Nanobody substitutions against a Myxococcota carboxypeptidase regulatory-like domain-containing protein

The starting design is a 124-residue nanobody (VHH), modelled with CDR2 and CDR3 lying against a surface made mostly of β-strands. Its target is a carboxypeptidase regulatory-like domain-containing protein from Myxococcota. All structures and outcomes here come from comparing computed models, and none is measured.

Target sequence: MLPSLPATIRRALRLCCALAALLTASACSNSASPTLPIPPPSALSSAPDDEGMVTIEGRNAVEGAMVSAFNERLEVGTIGVADDLGEFTLRLPAESGDSLSVWQSVGVQRGEILTIRVPDP

Starting nanobody: QVQLQESGGGLVQAGGSLKLSCTASGLTSSIEAMGWFRQIARKKREFVASILKIGGYTNYLDSVKGRFIISRDDAKNTLYLQMNSLKPEDTAVYYCAAAKSDLFARREEFYDYWGQGTQVTVSS

Folding the sequences together gives this model.
């Protein structure tokens, strides 16, 4: 049974503030905090398959975040959603040596871009 | 097969607004992405905006971002382009396009179906 009034609110506020330096700053605010950068996920690309497609395996995304990849040469990309472990898989057209931009979005805020290279087979 | 029909083009003064529509018919359940391209006279067709079916993810040409709004009404199988703060350089034939792939693409070769085009003329 959770007390919902003054003691619980005070404890939640103190925990939120104590964690703000590490993790919960973004959890304590919604749209009014313009300065919290969203990091890029970690990701690697497969070599192209017989259909000219690569698979990007990624991790360290925010749970439920929209994840995107974009092939700079072909000007084509795809989106997916990070699972409850912060993991995702994306599939898009690419050739060996192509540069792919990978990022996550949390709400309307686009995160920083990771650039990866499509390996040789 | 999918057929696309644009409407809503016309003549408008600079600073004005127009809303383009594109109605899809046929095998519309196969459409995963839609977009708008434009052809300025004697130039190659250029990307304007796109929207994915899933998630409603949108992408815009930089020069129209903040002025144009792409949207989709799935119940009506209709794509829209709200064009605000129009400039003479927006004068072009606007084409609706659709793709079976769930890719957001700026190059026309990634789109499978095309409309006939609708003329937009912005006078100064």
């Amino acid at each position: 049974m959770l007390p919902s009034l003054p003691a619980t609110i005070r404890r939640a506020l103190r925990l939120c503030c104590a964690l703000a330096a590490l993790l919960t700053a973004s959890a304590c605010s919604n749209s009014a905090s313009p300065t919290l950068p969203i990091p890029p996920p970690s990701a690697l690309s497969s070599a192209p398959d017989d259909e000219g497609m690569v698979t990007i395996e990624g991790r360290n995304a925010v749970e439920g975040a929209m994840v995107s990849a974009f092939n700079e040469r072909l000007e084509v990309g795809t989106i997916g959603v990070a699972d409850d472990l912060g993991e995702f898989t994306l599939r898009l057209p690419a050739e060996s040596g192509d540069s792919l931009s990978v990022w996550q979005s949390v709400g309307v805020q686009r995160g920083e871009i990771l650039t990866i290279r499509v390996p040789d087979p | 097969q999918v057929q696309l029909q644009e409407s809503g083009g016309g003549l408008v003064q600079a600073g004005g607004s127009l809303k383009l529509s594109c109605t899809a018919s046929g095998l519309t359940s196969s459409i995963e992405a839609m977009g708008w391209f434009r052809q300025i006279a004697r130039k190659k067709r250029e990307f304007v905006a796109s929207i994915l079916k899933i998630g409603g993810y949108t992408n815009y040409l930089d020069s129209v971002k903040g002025r144009f709004i792409i949207s989709r009404d799935d119940a009506k199988n209709t794509l829209y382009l709200q064009m605000n703060s129009l400039k003479p350089e927006d004068t072009a034939v606007y084409y609706c396009a659709a793709a079976k792939s769930d890719l957001f693409a700026r190059r026309e070769e990634f789109y499978d179906y095309w409309g006939q085009g609708t003329q937009v003329t912005v006078s100064s």

Numbering is sequential along each chain, with no antibody scheme applied. In CDR3, Phe104 lies against target Phe70, Gly77, Thr78 and Ile79. The backbones of binder Phe104 and Arg106 hydrogen-bond to those of target Gly77 and Glu75, respectively. Binder Leu103, Ala105 and Phe110 gather around target Val76, while binder Arg107 meets target Leu74 and Glu75. From CDR2, Leu52 and Tyr57 cover target Ile79.

All substitutions are in the binder. Each mutant is built from and compared with the incumbent, the best design so far, which is initially the starting design.

1. Leu103Thr/Arg107Tyr changes two CDR3 residues: Leu103 touches target Val76 and Pro93, and Arg107 touches target Leu74 and Glu75. The mutant is predicted to be a much looser binder than the incumbent. It has no reliable placement on the target, so new contacts cannot be assigned. Threonine may be too short and polar for the hydrophobic Val76/Pro93 patch, and tyrosine removes a positive charge beside an acid.

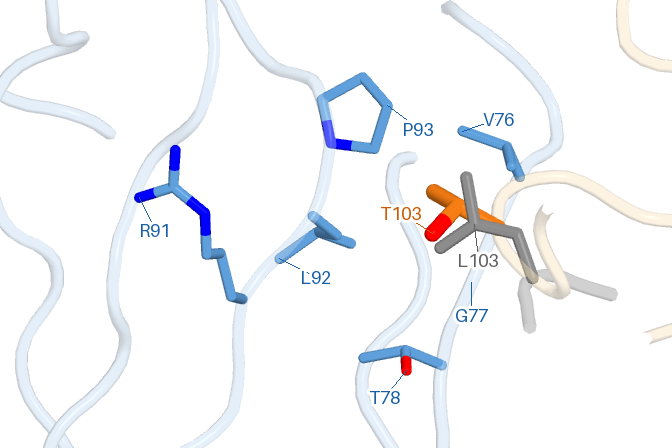
Leu103Thr overlaid on the earlier pose near target Val76 and Pro93, with the old side chain gray, the new one orange and target residues blue. Each close-up shows one of several predicted models, with close polar atoms joined by dashes; the discussion ignores those that don't recur across predictions.

2. Tyr57Ser/Leu103Tyr replaces the CDR2 ring that covers target Met66 and Ile79, along with the leucine beside target Val76 and Pro93. Relative to the incumbent, this makes a far poorer predicted binder, with no dependable binding mode. Serine probably leaves a hydrophobic surface uncovered, while tyrosine may be too bulky at 103.

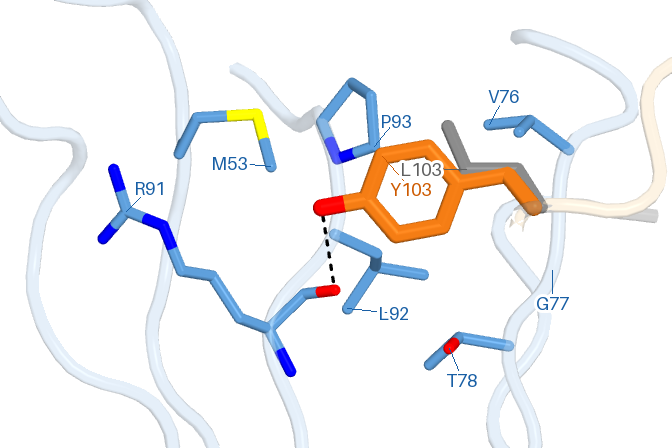
Leu103Tyr with target Val76, Arg91, Leu92 and Pro93.

3. Arg107Tyr/Phe110Tyr alters the CDR3 arginine next to target Leu74 and Glu75 and the phenylalanine resting on target Val76. With both in place, the nanobody is expected to bind much worse, and its position is uncertain. The lost charge could be responsible, as could a hydroxyl introduced near a nonpolar contact.

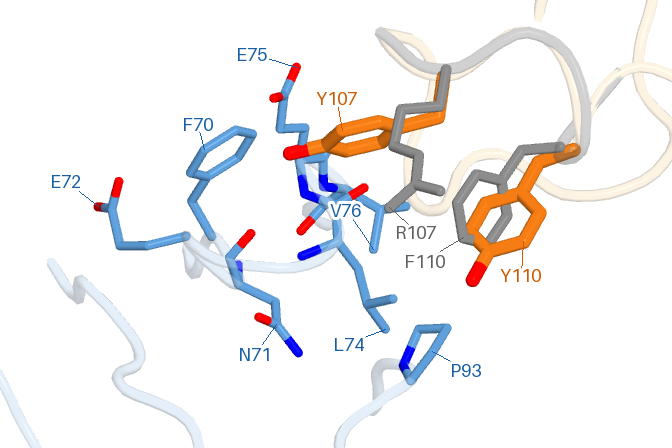
Arg107Tyr/Phe110Tyr overlaid on the earlier pose, with target Leu74, Glu75 and Val76.

4. Leu103Tyr/Phe104Lys changes neighbouring CDR3 residues, one contacting target Val76 and Pro93, the other spanning target Phe70 and Gly77 to Ile79. Predicted affinity is severely compromised, and no convincing complex emerges. Glycine's lack of a side chain leaves room for a flat ring to lie across the strand, a role that flexible, charged lysine is unlikely to fill. Tyrosine at 103 may add to the loss.

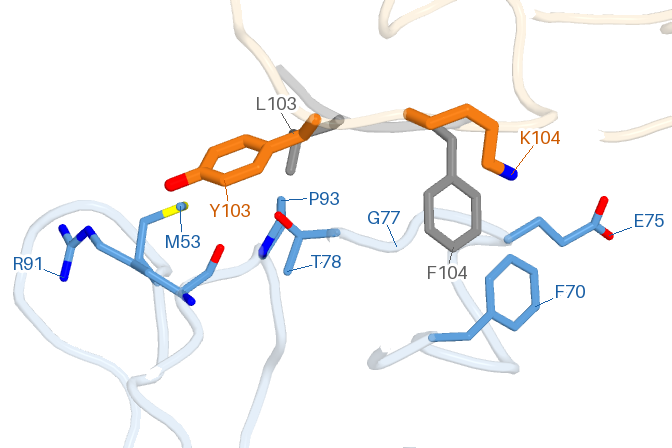
Leu103Tyr/Phe104Lys overlaid on the earlier pose, with target Phe70, Gly77, Thr78 and Pro93.

5. Ile54Arg/Leu103Met replaces a CDR2 isoleucine that only grazes target Ile79 and the leucine against target Val76 and Pro93. Were the binder to take on both, the predicted result would be an improvement in binding. Arg54 rests against target Ile79 and hydrogen-bonds to its backbone, while Met103 keeps the contacts leucine made. Arginine's reach and methionine's flexible hydrophobic chain are both plausible contributors, but their shares cannot be separated. This mutant becomes the incumbent, and both substitutions carry forward.

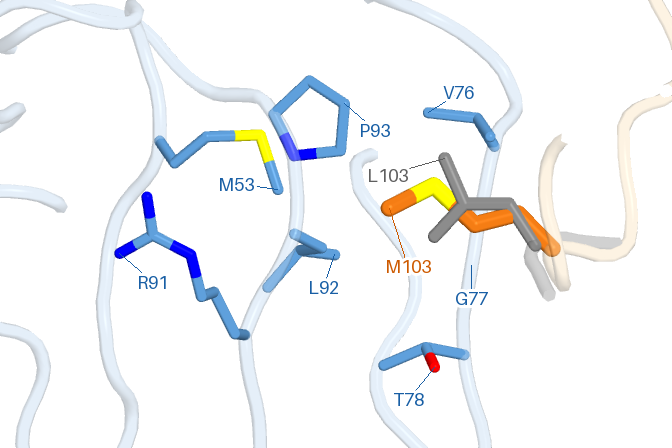
Leu103Met with target Val76, Leu92 and Pro93.

6. Tyr57Ser/Arg107Phe exchanges the ring over target Met66 and Ile79 and the arginine beside target Leu74 and Glu75. The pair likely makes the nanobody a much looser binder, and the model cannot place it with confidence. As in mutant 2, serine offers little hydrophobic cover, and phenylalanine cannot complement the glutamate's charge.

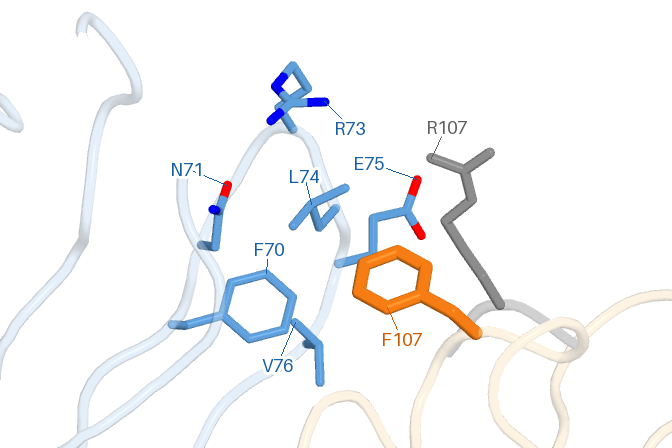
Arg107Phe overlaid on the earlier pose, with target Arg73, Leu74 and Glu75.

7. Arg107Ile/Phe110Gly replaces the CDR3 side chains that meet target Leu74, Glu75 and Val76. The mutant is a poorer predicted binder than the incumbent, and it docks differently. Ile107 now contacts target Leu44, Ser46, Thr55 and Glu57, with a backbone hydrogen bond to Glu57, while Gly110 just brushes target Leu44. Losing both original side chains probably weakens the hold on the first site, and the new contacts apparently do not compensate.

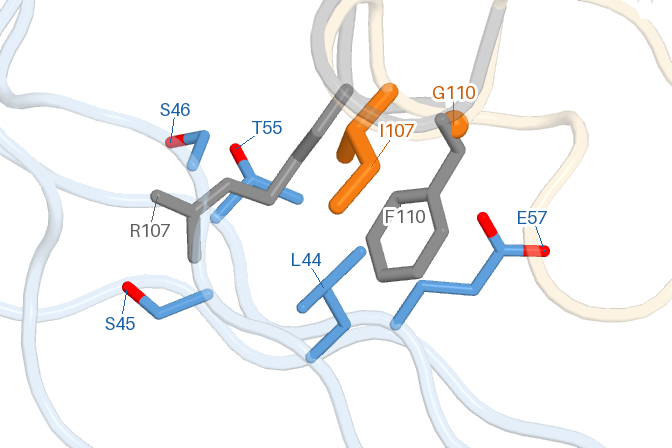
Arg107Ile/Phe110Gly, with the old binder overlaid on the new pose near target Leu44, Ser46, Thr55 and Glu57.

8. Arg106Tyr/Phe110Met changes the residue whose backbone pairs with target Glu75 and the ring on target Val76. Modelled binding is far worse, with no trustworthy pose. Tyrosine could in principle make the same backbone bond, so that contact alone does not explain the result. Reduced positive charge near the glutamate or loss of the rigid ring at 110 might matter.

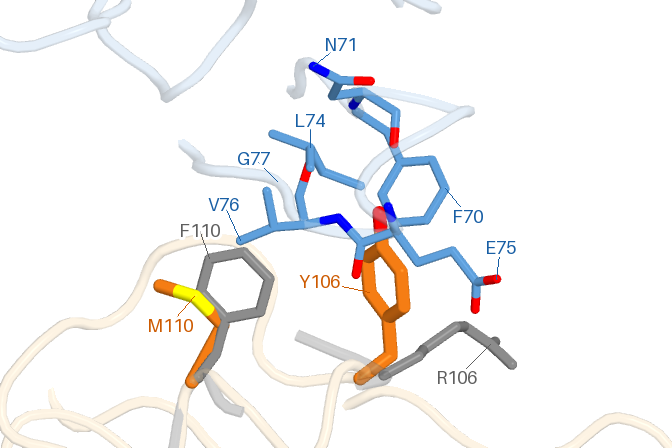
Arg106Tyr/Phe110Met overlaid on the earlier pose, with target Leu74, Glu75 and Val76.

9. Phe104Pro/Phe110Ile replaces two CDR3 rings, the first over target Phe70 and Gly77 to Ile79, the second against target Val76. Computed affinity falls sharply, and the placement is unresolved. Proline lacks a backbone NH and restricts the chain, so it may disturb the pairing with target Gly77 as well as giving up the aromatic surface. Isoleucine may also be a poor match for the shape of Phe110.

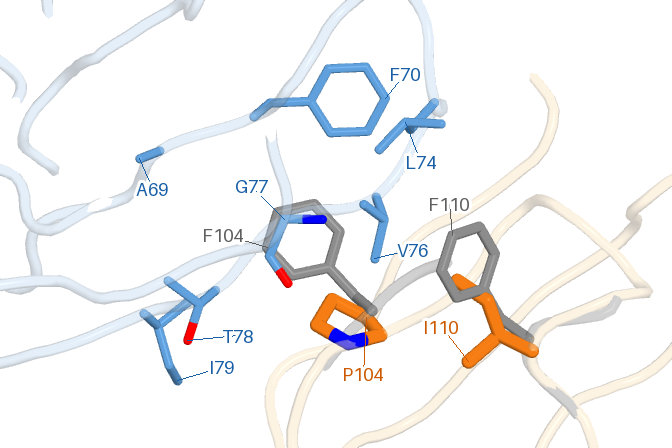
Phe104Pro/Phe110Ile overlaid on the earlier pose, with target Phe70, Val76, Gly77 and Ile79.

10. Met103Trp/Phe110Leu alters two residues that share target Val76, with Met103 also reaching target Pro93. Adopting them would bring a large predicted loss of binding, leaving no credible docked arrangement. Both new side chains are hydrophobic, which suggests that shape matters here. Tryptophan, like tyrosine, may crowd position 103, while leucine offers less surface at 110.

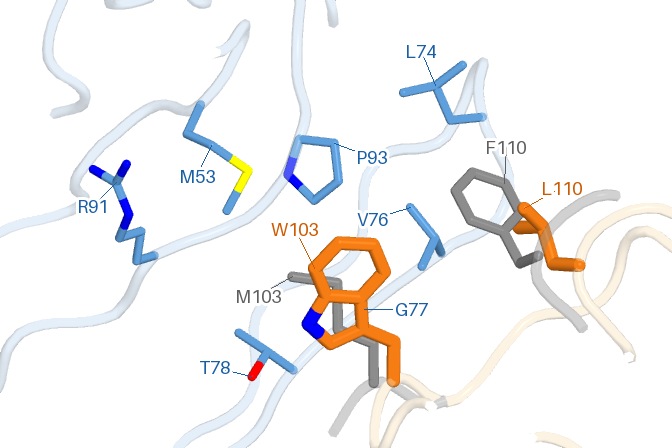
Met103Trp/Phe110Leu with target Leu74, Val76, Arg91 and Pro93.

11. Tyr57Arg/Arg106Asp changes the ring on target Met66 and Ile79 and the arginine whose backbone bonds to target Glu75. The mutant is expected to bind far more loosely than the incumbent and has no well-defined position. Arginine at 57 puts a charge at a hydrophobic patch, and aspartate at 106 may be repelled by the glutamate.

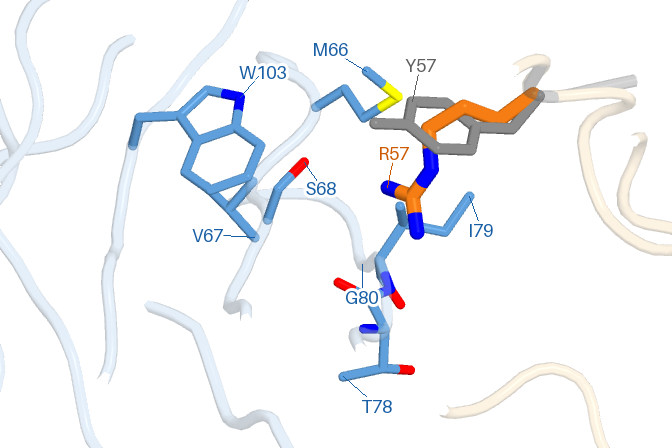
Tyr57Arg overlaid on the earlier pose, with target Met66, Ile79 and Trp103.

12. Tyr57Phe/Ser101Thr changes the tyrosine against target Met66 and Ile79 and a CDR3 serine with no consistent target contact. Relative to the incumbent, this makes a better predicted binder. Phe57 retains both contacts, and Thr101 likewise has no lasting contact, so the contacts do not explain the gain. Removing the hydroxyl may suit the nonpolar patch, or threonine may steady the loop. This mutant becomes the incumbent, keeping Arg54 and Met103 and adding Phe57 and Thr101.

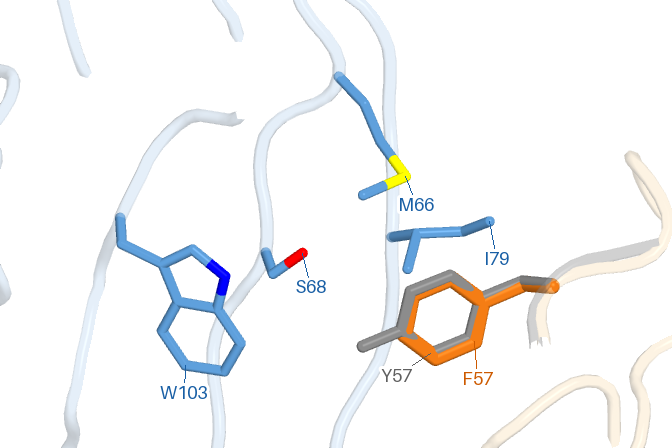
Tyr57Phe with target Met66, Ser68, Ile79 and Trp103.

13. Phe104His/Arg107Ile replaces the ring across target Phe70 and Gly77 to Ile79, together with an arginine that in this incumbent forms a salt bridge with target Glu75. The nanobody is predicted to bind much worse, and no reliable pose is found. Histidine is flat but smaller and more polar than phenylalanine, and isoleucine cannot make the salt bridge. Either change could account for the drop.

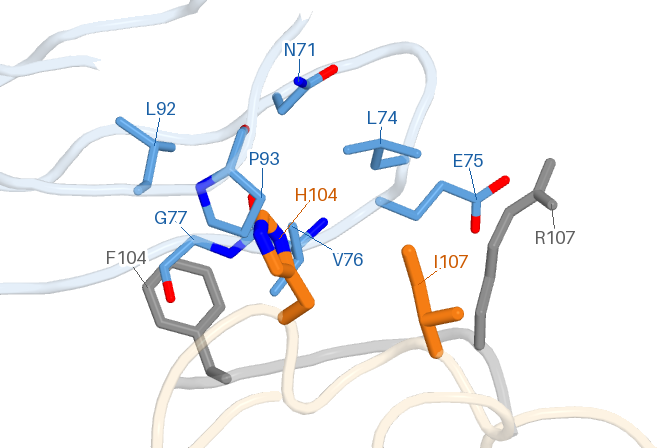
Phe104His/Arg107Ile overlaid on the earlier pose, with target Leu74, Glu75, Val76 and Gly77.

14. Arg54Tyr/Asp102Asn changes the arginine that touches target Ile79 and bonds to its backbone, plus a CDR3 aspartate in slight contact with target Thr78. Predicted affinity is heavily compromised. Tyr54 lies against target Ile79 and Val81 but lacks the hydrogen bond. Asn102 bonds to target Thr78 through its own backbone and also to the backbone of target Ile79, and binder Arg106 gains contact with target Glu75. These additions leave the size of the loss unexplained, although the Arg54 bond or the charge at 102 may be hard to replace.

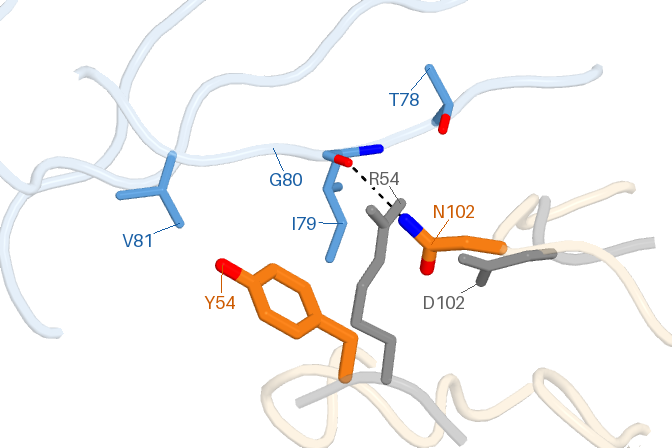
Arg54Tyr/Asp102Asn with target Thr78, Ile79 and Val81.

15. Leu52Arg/Phe57Tyr alters two CDR2 residues on target Ile79, with Phe57 also touching target Met66. Taking on this pair would cause a large loss of modelled binding. Arg52 contacts target Ile79 and bonds to its backbone, but binder Arg54 no longer rests against that residue, and Tyr57 misses target Met66. Binder Phe110 picks up target Leu74 and Pro93. The two arginines may compete for the same spot, and restoring the hydroxyl at 57 may also cost something.

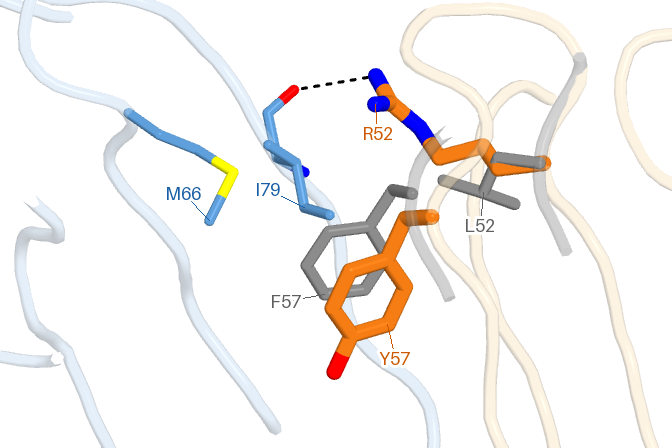
Leu52Arg/Phe57Tyr with target Met66 and Ile79.

16. Asp102Ser/Phe104Tyr changes the aspartate that skims target Thr78 and the ring over target Phe70 and Gly77 to Ile79. The mutant is likely a much looser binder than the incumbent. Yet Tyr104 keeps all the phenylalanine's contacts, including the backbone bond to target Gly77, and the Ser102 backbone bonds to target Thr78. Binder Arg107 also gains a bond to the backbone of target Leu74, and binder Phe110 reaches target Pro93. The contacts do not account for the loss; possibly the hydroxyl is unwelcome at 104, or Asp102 helps shape the loop.

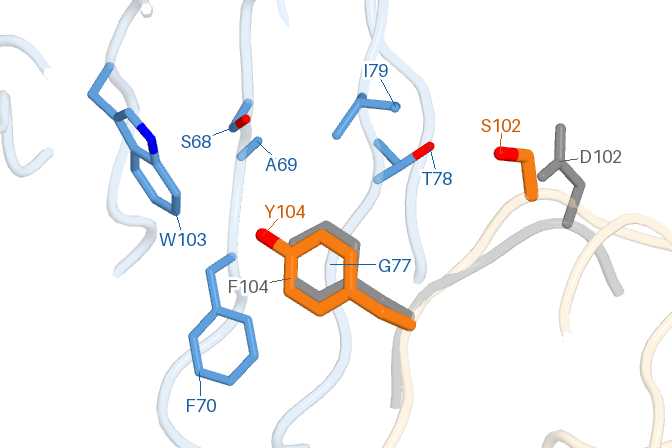
Asp102Ser/Phe104Tyr with target Phe70, Gly77, Thr78 and Ile79.

17. Arg54Asn/Arg106Ile replaces two arginines, the first hydrogen-bonded to the backbone of target Ile79, the second paired backbone to backbone with target Glu75. The result is a far poorer predicted binder. Asn54 makes only marginal contact with Ile79, and Ile106 touches Glu75 without the backbone bond. Asparagine is probably too short to stand in for arginine, and the branched isoleucine may shift the CDR3 backbone.

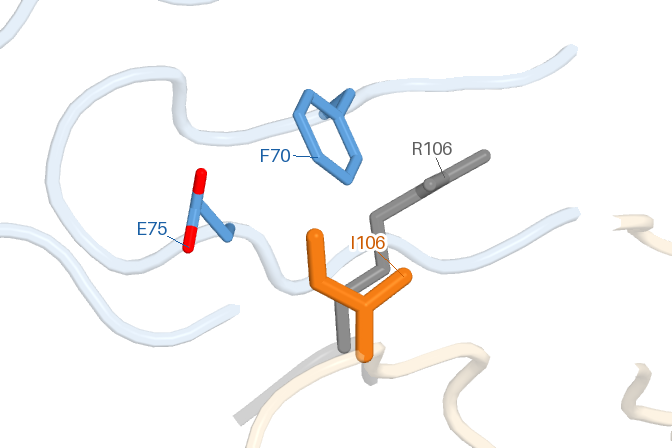
Arg106Ile with target Phe70 and Glu75.

18. Arg54Ile/Phe110Tyr returns the residue bonded to target Ile79 to its starting identity and adds a hydroxyl to the ring on target Val76. With these in place, binding is expected to be much worse. Ile54 again only grazes Ile79, whereas Tyr110 still rests on Val76. The visible loss is at 54, consistent with mutants 14 and 17, but a penalty from Tyr110 cannot be excluded.

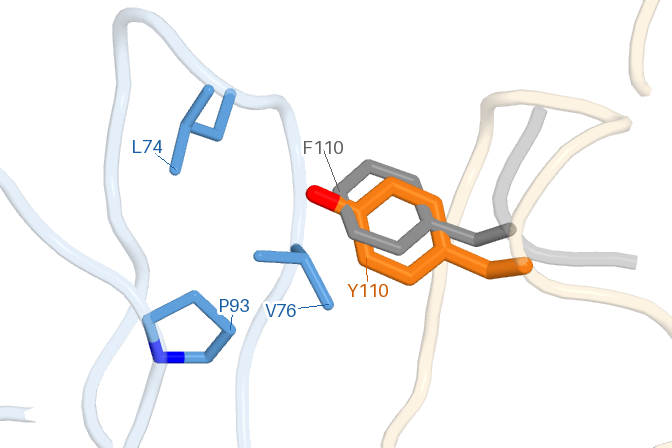
Phe110Tyr with target Leu74, Val76 and Pro93.

The best design overall is mutant 12, which carries Ile54Arg/Tyr57Phe/Ser101Thr/Leu103Met relative to the start. It is predicted to bind far better than the starting nanobody, and its interface is modelled with confidence.

Final nanobody: QVQLQESGGGLVQAGGSLKLSCTASGLTSSIEAMGWFRQIARKKREFVASILKRGGFTNYLDSVKGRFIISRDDAKNTLYLQMNSLKPEDTAVYYCAAAKTDMFARREEFYDYWGQGTQVTVSS

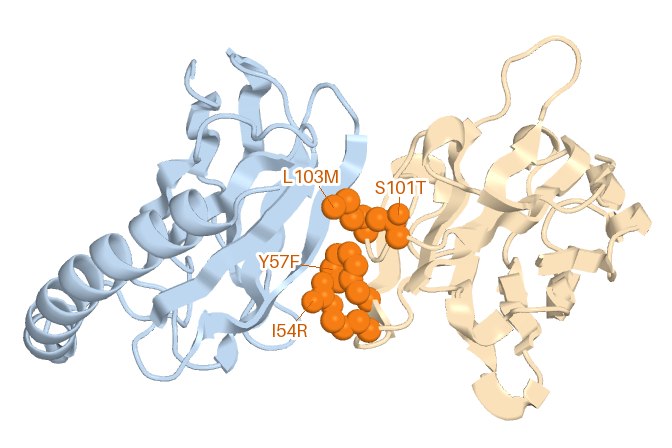
The final complex, with the target pale blue, the binder pale orange and the side chains that differ from the start shown as orange spheres.

The predictions favor a binder that follows the target strand from Glu75 to Ile79, combining backbone pairing with fitted hydrophobic side chains. Because every mutant carries two substitutions, each positional preference is an inference. In CDR3, the models favor phenylalanine at 104 over target Phe70 and Gly77 to Ile79, with the backbones of 104 and 106 bonded to target Gly77 and Glu75. They favor a flexible nonpolar residue at 103, where methionine in the final design reaches target Val76, Leu92 and Pro93, and Ala105 and Phe110 also cover target Val76. Arginine is preferred at both 106 and 107, the latter forming a salt bridge with target Glu75. In CDR2, they favor Leu52 and Phe57 around target Ile79, with Phe57 also covering target Met66, and a long hydrogen-bond donor, Arg54, reaching the Ile79 backbone.

The predictions argue against small or charged residues at 57, threonine or large rings at 103, and a second CDR2 arginine at 52. They also discourage replacing Asp102, Phe104 or Phe110, even with close relatives. Extra contacts alone are a poor guide, since several mutants gain them and are still predicted to bind much worse.